The target is a TIGR03067 domain-containing protein from a Candidatus Rokubacteria bacterium, and the binder is a nanobody (VHH) of 122 residues.

Target sequence: MSGARGLMLSSALLLFSCASLHSPVAIPNTQTLAGAWHGRVSGFAGHAMAVMTIADTGAYSGTMFLDAGDKPFQGAIVVVDSGRVRYQGTLGNGIVRLEQRGGTQVLRFVQDGGGGGASFSRPP

Starting nanobody: QVQLQESGGGSVQPGGSLTLSCAASGYTGRIILMGWFRQAPGKENEGVAAIFVSDGDSTYADSVKGRFTISRDNAKDTVYLRMNSLKPEDTAIYYCASIVYNPKYLRLTRYWGQGTQVTVSS

Modelled complex:
């Protein structure tokens, strides 16, 4: 099924590359992230719909929508250097990535230790 | 002045159906999310359903999944809650809510309607 890595792997990679294109986008400062975002926060309990604003300073606040009502969250994004962006707050701590997915930019929070995260996009 | 106008509440027998509607007006900025919450006597306010205005992605409380459907008409800034197979425990005041983003102040603001009563009893 997947014997030779050379030719067959190249063909399979081309097919999967066409189906899911993800490109990293640089975050030079927190001002580029300012504004409204919406998406989902994930963890052991599943997904929660969420909305968030990020200020020019990188401070963020938002609300998760859960079955028993909504819950606020807040924290900060810090650009340590042009290649390293982190978040910390009530959602936990981790890295921040911005990715181009087709015609949409997706802001990802990836929690340290791998137990959770979030994905946000700009409202159109 | 932001207004959320609910309608469609009333009394039905168990197993019956109602459709609530909520029309938004008077806001500055963009509506991001609209949804429904409910409060029964002696209970905390609980979320029922919510929908992102931009793409229609939605969520439901487990207690209403399969029975209730939220939908939107963006041309009228209106959301609907179709409630089927109603049970006595669905009796509550149902509140429309919206979250509006004001880009001038980078602020999300939640607005509430006045509520509409739904009563399910024989």
């Amino acid at each position: 099924m997947s014997g030779a890595r050379g030719l067959m792997l190249s063909s399979a990679l081309l097919l999967f590359s066409c189906a899911s294109l993800h490109s990293p986008v640089a975050i030079p400062n927190t001002q580029t992230l300012a504004g409204a975002w919406h998406g989902r926060v994930s963890g052991f309990a599943g997904h929660a719909m969420a909305v968030m604003t990020i200020a020019d300073t990188g401070a963020y606040s938002g609300t998760m929508f859960l079955d028993a009502g909504d819950k606020p969250f807040q924290g900060a994004i810090v650009v340590v250097d042009s290649g390293r962006v982190r978040y910390q707050g009530t959602l936990g701590n981790g890295i921040v990535r911005l990715e181009q997915r087709g015609g949409t930019q997706v802001l990802r929070f990836v929690q340290d230790g791998g137990g959770g995260g979030a994905s946000f996009s700009r409202p159109p | 002045q932001v207004q959320l106008q609910e309608s469609g509440g009333g009394s039905v027998q168990p197993g019956g159906s109602l459709t609530l509607s909520c029309a938004a007006s008077g806001y500055t900025g963009r509506i991001i999310l609209m949804g429904w919450f409910r409060q029964a006597p002696g209970k905390e306010n609980e979320g029922v359903a919510a929908i992102f205005v931009s793409d229609g992605d939605s969520t439901y409380a487990d207690s209403v999944k399969g029975r209730f459907t939220i939908s939107r008409d963006n041309a009228k800034d209106t959301v609907y809650l179709r409630m089927n197979s109603l049970k006595p425990e669905d009796t509550a005041i149902y509140y429309c809510a919206s979250i509006v983003y004001n880009p001038k102040y980078l602020r999300l603001t939640r607005y509430w309607g006045q509520g509409t009563q739904v009563t399910v009893s024989s």

The target's site spans strands and loops, mixing nonpolar residues such as Met49, Val51, Phe65 and Pro123 with charged ones such as Arg40 and Asp70. Numbering is sequential along each chain and follows no antibody scheme. All structures and outcomes here are computed rather than measured, so read every binding effect as a prediction.

## Step 1: Positions 57 and 110

What does p.Asp57Asn/p.Arg110Leu, in CDR2 and CDR3, do to the starting nanobody?

Result: Computed binding goes down. Binder Asp57 and Arg110 form salt bridges with target Arg40 and Asp70, respectively, which neutral replacements cannot do. That loss is a likely cause, though the variant has no reliable modelled position.

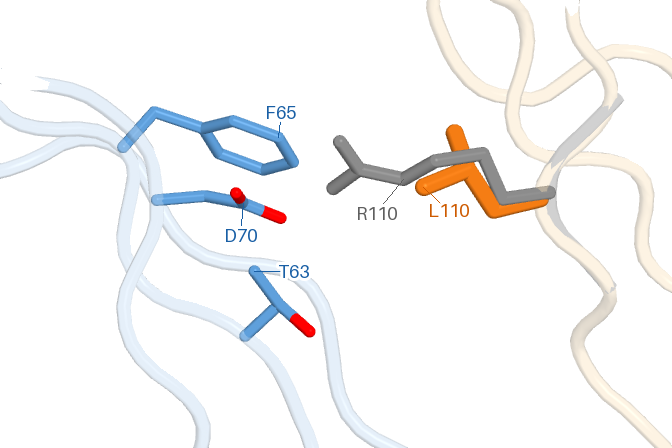
Binder p.Arg110Leu is overlaid on the earlier pose near target Thr63, Phe65 and Asp70, with the old side chain gray, the new orange and target residues blue. Throughout, dashed lines are the polar contacts of just the one model drawn; the discussion ignores those that don't recur across predictions.

## Step 2: Position 52

How does p.Phe52Tyr in CDR2 fare?

Result: It is predicted to be damaging. Binder Phe52 rests against target His38, Gly39, Met49 and Val51. The variant cannot be placed with confidence, perhaps because this largely nonpolar patch accommodates the added hydroxyl poorly.

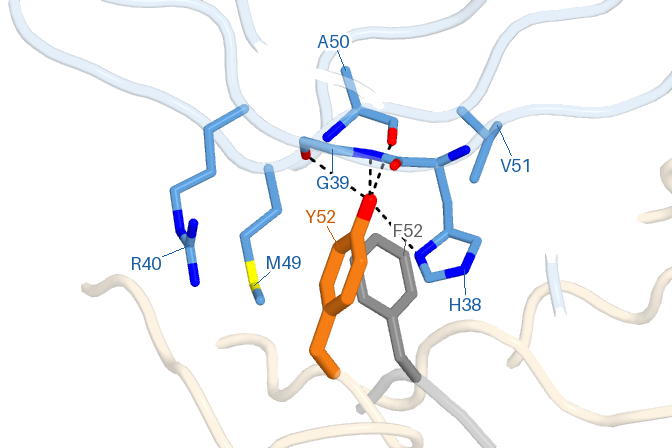
Binder p.Phe52Tyr is shown with target His38, Gly39, Met49 and Val51.

## Step 3: Position 101

What follows from p.Tyr101Asn in CDR3?

Result: Computed binding drops. Binder Tyr101 covers target Gly35, Ala36 and Thr53 and hydrogen-bonds to the Ala36 backbone. Small, polar asparagine probably cannot cover that surface, and the model finds no clear binding mode.

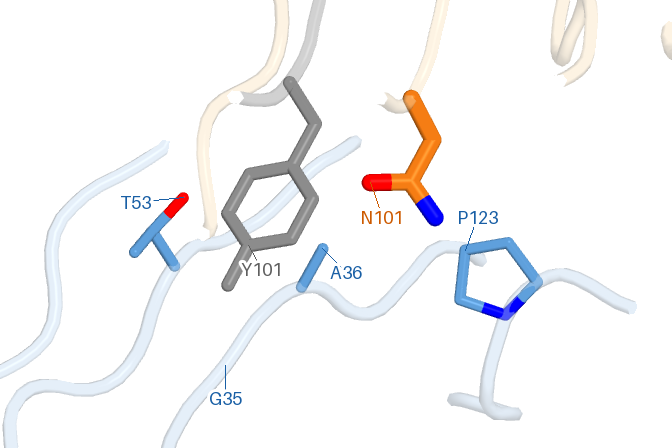
Binder p.Tyr101Asn appears beside target Gly35, Ala36 and Thr53.

## Step 4: Position 52

What if CDR2 takes on a charge through p.Phe52Glu?

Result: The substitution is predicted to be damaging. A carboxylate replaces the ring lying on target Met49 and Val51, and the complex becomes uncertain. The cost of burying a charge may be responsible.

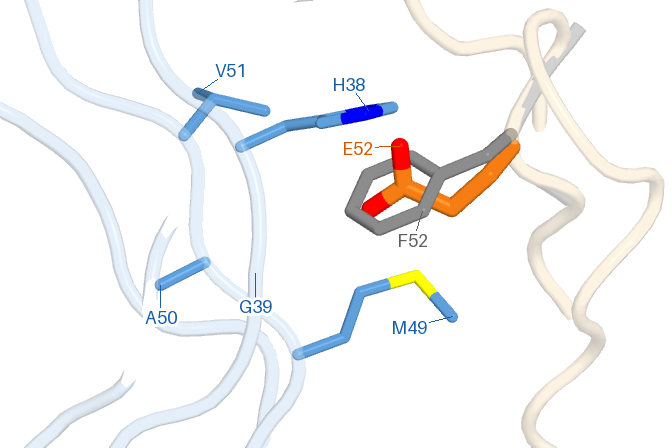
Binder p.Phe52Glu is overlaid on the earlier pose near target His38, Met49 and Val51.

## Step 5: Positions 32 and 107

What comes of p.Ile32Lys/p.Arg107Lys, in CDR1 and CDR3?

Result: Computed binding goes down. Binder Ile32 leans on target Pro123, while binder Arg107 only grazes target Thr53. Putting a charge at a nonpolar contact seems the likelier problem, but neither substitution is isolated and the variant's placement is unreliable.

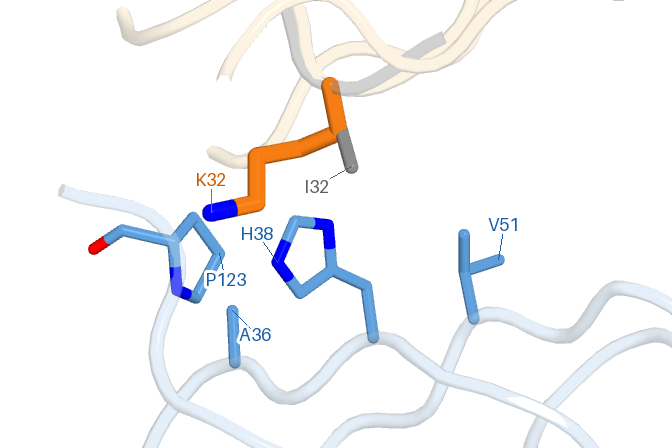
Binder p.Ile32Lys is overlaid on the earlier pose near target His38, Val51 and Pro123.

## Step 6: Positions 52 and 107

How does p.Phe52Leu/p.Arg107Lys, in CDR2 and CDR3, compare with the start?

Result: The pair is predicted to be advantageous, and this variant becomes the running best. Binder Leu52 keeps target His38 and Met49 but gives up Gly39 and Val51, while binder Lys107 makes no lasting contact. Binder Ser54 gains a hydrogen bond to target His38.

Unlike tyrosine and glutamate, leucine keeps position 52 wholly nonpolar, which may suit this patch. Neither substitution can take the credit alone.

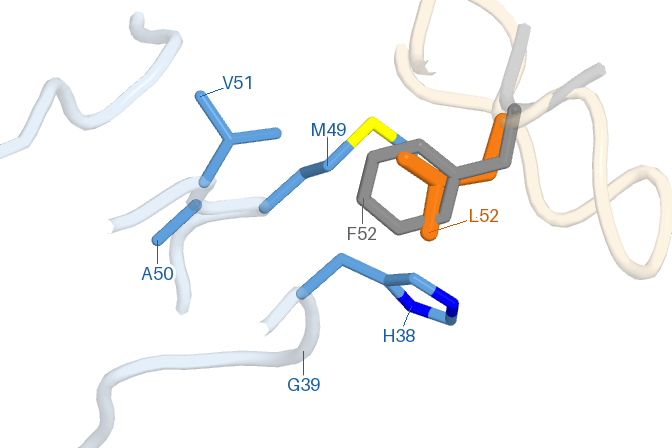
Binder p.Phe52Leu is shown with target His38, Gly39, Met49 and Val51.

## Step 7: Positions 33 and 54

What happens when CDR1 and CDR2 receive p.Leu33Tyr/p.Ser54Leu?

Result: Computed binding falls sharply. Binder Leu33 sits against target Met49, Val51 and Phe65, and binder Ser54 touches target Pro124 while hydrogen-bonding to His38. Crowding or the loss of serine's hydroxyl could explain why no convincing complex emerges.

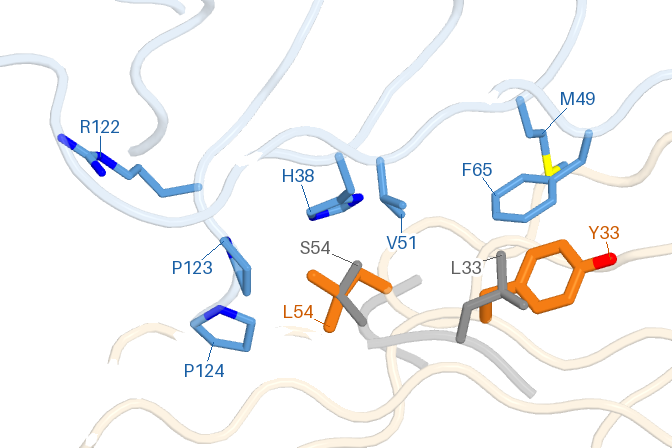
Binder p.Leu33Tyr/p.Ser54Leu appears with target His38, Met49, Val51, Phe65 and Pro124.

## Step 8: Positions 57 and 106

What is the effect of p.Asp57Glu/p.Leu106Trp, in CDR2 and CDR3?

Result: The pair is predicted to be severely damaging. Binder Asp57 pairs with target Arg40 and touches Met49, whereas binder Leu106 only brushes target Gly35, Thr53 and Asp56. Glutamate may be too long despite keeping the charge, or tryptophan too bulky. The modelled complex is too uncertain to tell.

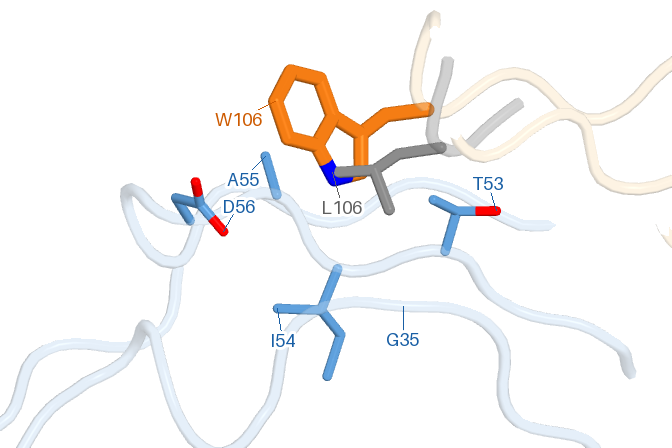
Binder p.Leu106Trp is shown near target Gly35, Thr53 and Asp56.

## Step 9: Positions 52 and 97

How does p.Leu52Phe/p.Ala97Arg fare, restoring the CDR2 ring and adding a charge in CDR3?

Result: Computed binding goes up, and both substitutions join Lys107 in the running best. Where binder Ala97 has no stable contact, Arg97 lies against target Phe65 and forms a salt bridge with Asp70. Binder Phe52 regains target Gly39, while binder Ser54 loses its hydrogen bond to target His38. The new charge pair plausibly helps, although it is never tested alone.

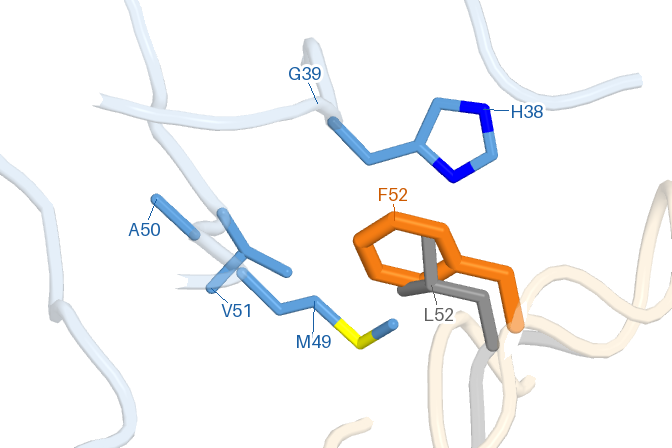
Binder p.Leu52Phe appears with target His38, Gly39 and Met49.

## Step 10: Position 58

What does one more methyl group in CDR2 do, through p.Ser58Thr?

Result: Computed binding goes down steeply. Both serine and threonine make a backbone hydrogen bond to target Arg40, so the contacts do not explain the loss.

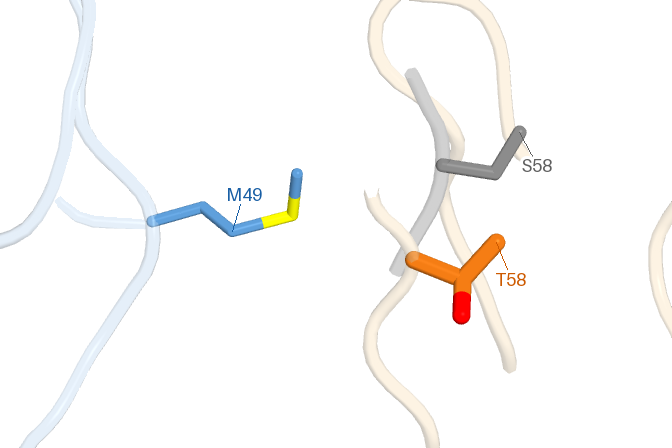
Binder p.Ser58Thr is shown near target Met49.

## Step 11: Position 32

What about exchanging isomers in CDR1, with p.Ile32Leu?

Result: It is predicted to be highly advantageous and enters the running best. Binder residue 32 keeps target Pro123 but trades His38 for Val51. Elsewhere, binder Arg30 gains a hydrogen bond to the target's Pro123 backbone, binder Leu33 meets target Val51, and framework Phe37 reaches target Gly69. Leucine's different branching may let the whole nanobody settle more closely.

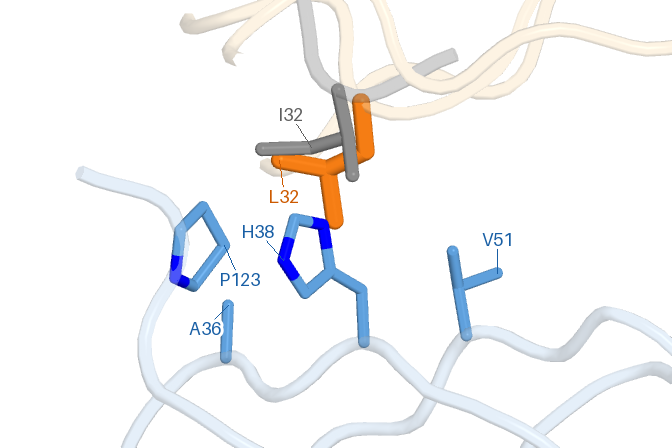
Binder p.Ile32Leu appears with target Ala36, His38, Val51 and Pro123.

## Step 12: Positions 50 and 101

Which way does p.Ala50Ser/p.Tyr101Arg, in CDR2 and CDR3, move the design?

Result: Computed binding drops a long way. Binder Ala50 touches target Phe65, and binder Tyr101 lies over target Gly35, Ala36 and Thr53. The variant has no dependable placement, possibly because both replacements bring more polarity to these packing contacts.

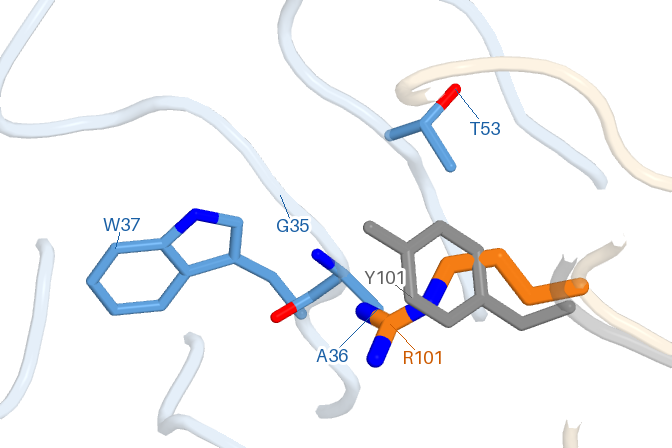
Binder p.Tyr101Arg is overlaid on the earlier pose near target Gly35, Ala36 and Thr53.

## Step 13: Positions 30 and 57

What do aromatic rings in CDR1 and CDR2 bring, with p.Arg30Tyr/p.Asp57Phe?

Result: They are predicted to be very damaging. Binder Arg30 hydrogen-bonds to the backbone of target Pro123 and Pro124, whereas Tyr30 has no consistent partner. Binder Phe57 still touches target Arg40 and Met49, but the salt bridge is gone. Packing apparently fails to replace one or both polar anchors.

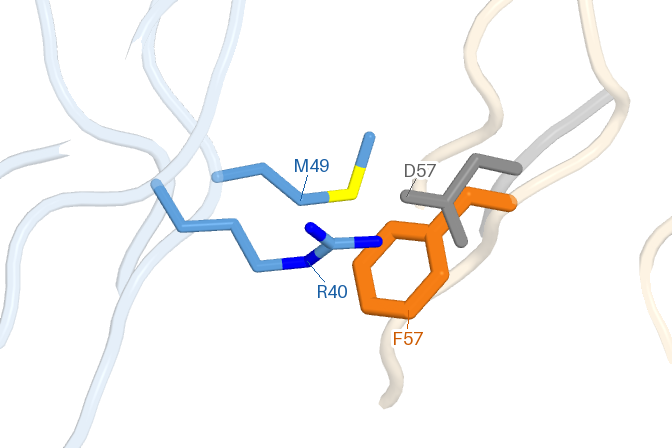
Binder p.Asp57Phe is shown with target Arg40 and Met49.

## Step 14: Position 106

How does CDR3 take p.Leu106Phe?

Result: It is predicted to be tolerated, and the running best keeps leucine. The backbone hydrogen bond to target Thr53 persists, and the ring adds packing against target Ala34, Gly35 and Ala55. Binder Leu32 also reaches target Ala36. Extra contact evidently need not raise computed binding.

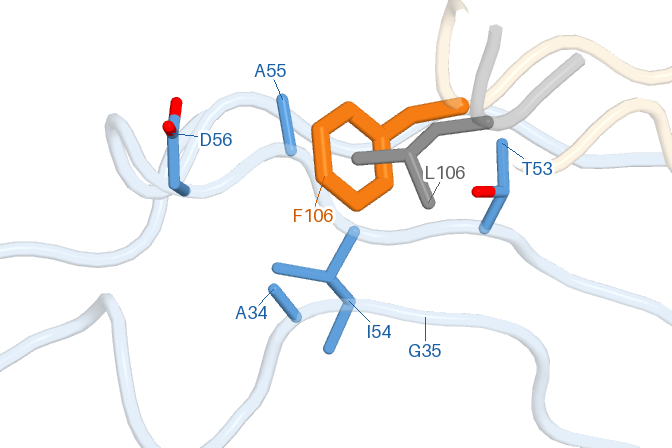
Binder p.Leu106Phe appears with target Ala34, Gly35, Thr53 and Ala55.

## Step 15: Position 101

What happens when p.Tyr101Leu removes a CDR3 ring?

Result: Computed binding is about level, and the running best stands. Binder Leu101 retains only target Ala36, and binder Arg30 loses its bond to target Pro123. Binder Leu106 picks up target Gly35, which may compensate. Set beside asparagine, leucine suggests that nonpolar bulk matters more here than aromaticity.

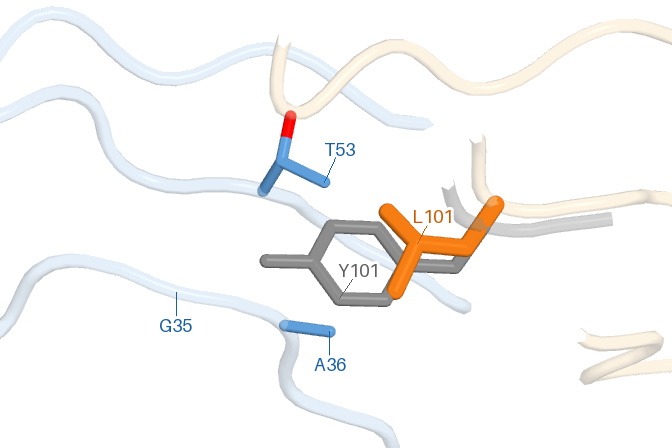
Binder p.Tyr101Leu is shown with target Gly35, Ala36 and Thr53.

## Step 16: Positions 33 and 101

What follows from p.Leu33Ile/p.Tyr101Phe, in CDR1 and CDR3?

Result: The pair is predicted to be tolerated but is not carried forward. Binder Ile33 keeps target Met49 and Val51, binder Phe101 keeps target Gly35, Ala36 and Thr53, and binder Leu32 adds target Ala36. The tyrosine hydroxyl appears dispensable here.

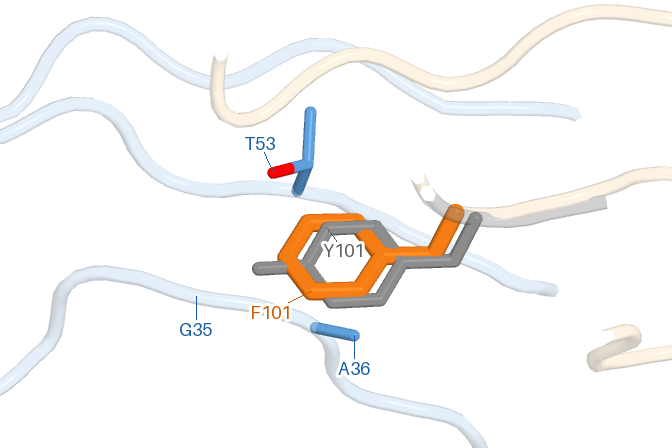
Binder p.Tyr101Phe appears with target Gly35, Ala36 and Thr53.

## Step 17: Positions 33 and 59

How does p.Leu33Met/p.Thr59Phe, in CDR1 and CDR2, fare?

Result: Computed binding goes down. Binder residue 33 keeps target Val51 but exchanges Met49 for Phe65. Binder Phe59 touches target Met49 and Phe65 as threonine does, while binder Asp57 loses its contact with Met49. Disturbed packing around that methionine is a possible cause.

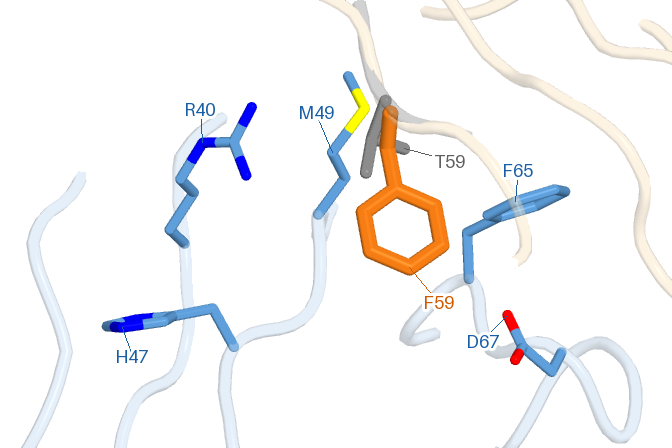
Binder p.Thr59Phe is shown with target Arg40, Met49 and Phe65.

## The overall best

The best design comes from step 11 and is predicted to bind far better than the start. It carries p.Ile32Leu/p.Ala97Arg/p.Arg107Lys, with position 52 back at phenylalanine, and its interface is modelled with confidence.

Final nanobody: QVQLQESGGGSVQPGGSLTLSCAASGYTGRILLMGWFRQAPGKENEGVAAIFVSDGDSTYADSVKGRFTISRDNAKDTVYLRMNSLKPEDTAIYYCRSIVYNPKYLKLTRYWGQGTQVTVSS

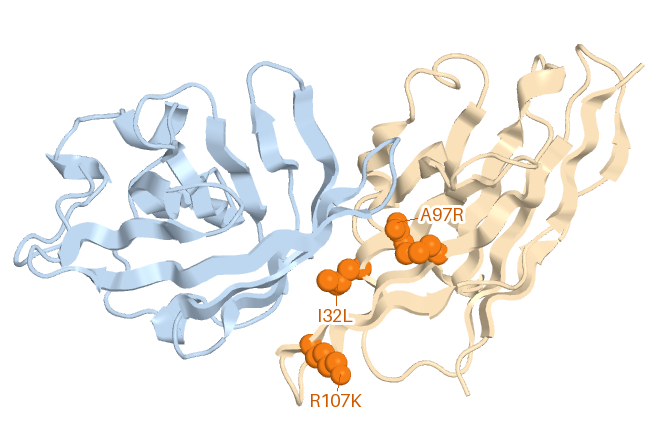
The final complex shows the target in pale blue and the binder in pale orange, with side chains that differ from the start as orange spheres.

## What this target wants

The predictions favor a nonpolar center over target Met49, Val51 and Phe65. Leucine at binder position 32 has the clearest support, with leucine or isoleucine at 33 and phenylalanine or leucine at 52. Binder Phe37, Ile99 and Leu108 add packing but are untested. Position 101 accepts tyrosine, phenylalanine or leucine, and 106 accepts leucine or phenylalanine.

Around that center, the predictions favor polar anchors: binder Asp57 for target Arg40, binder Arg97 and Arg110 for target Asp70, and binder Arg30 for the target's C-terminal backbone. The evidence for these comes from modelled contacts and paired substitutions.

They disfavor tyrosine or glutamate at binder position 52, asparagine at 101 and threonine at 58. Paired substitutions also warn, less certainly, against removing the anchors, putting a charge at 32 or 101, and adding bulk at 33, 54, 57 or 59.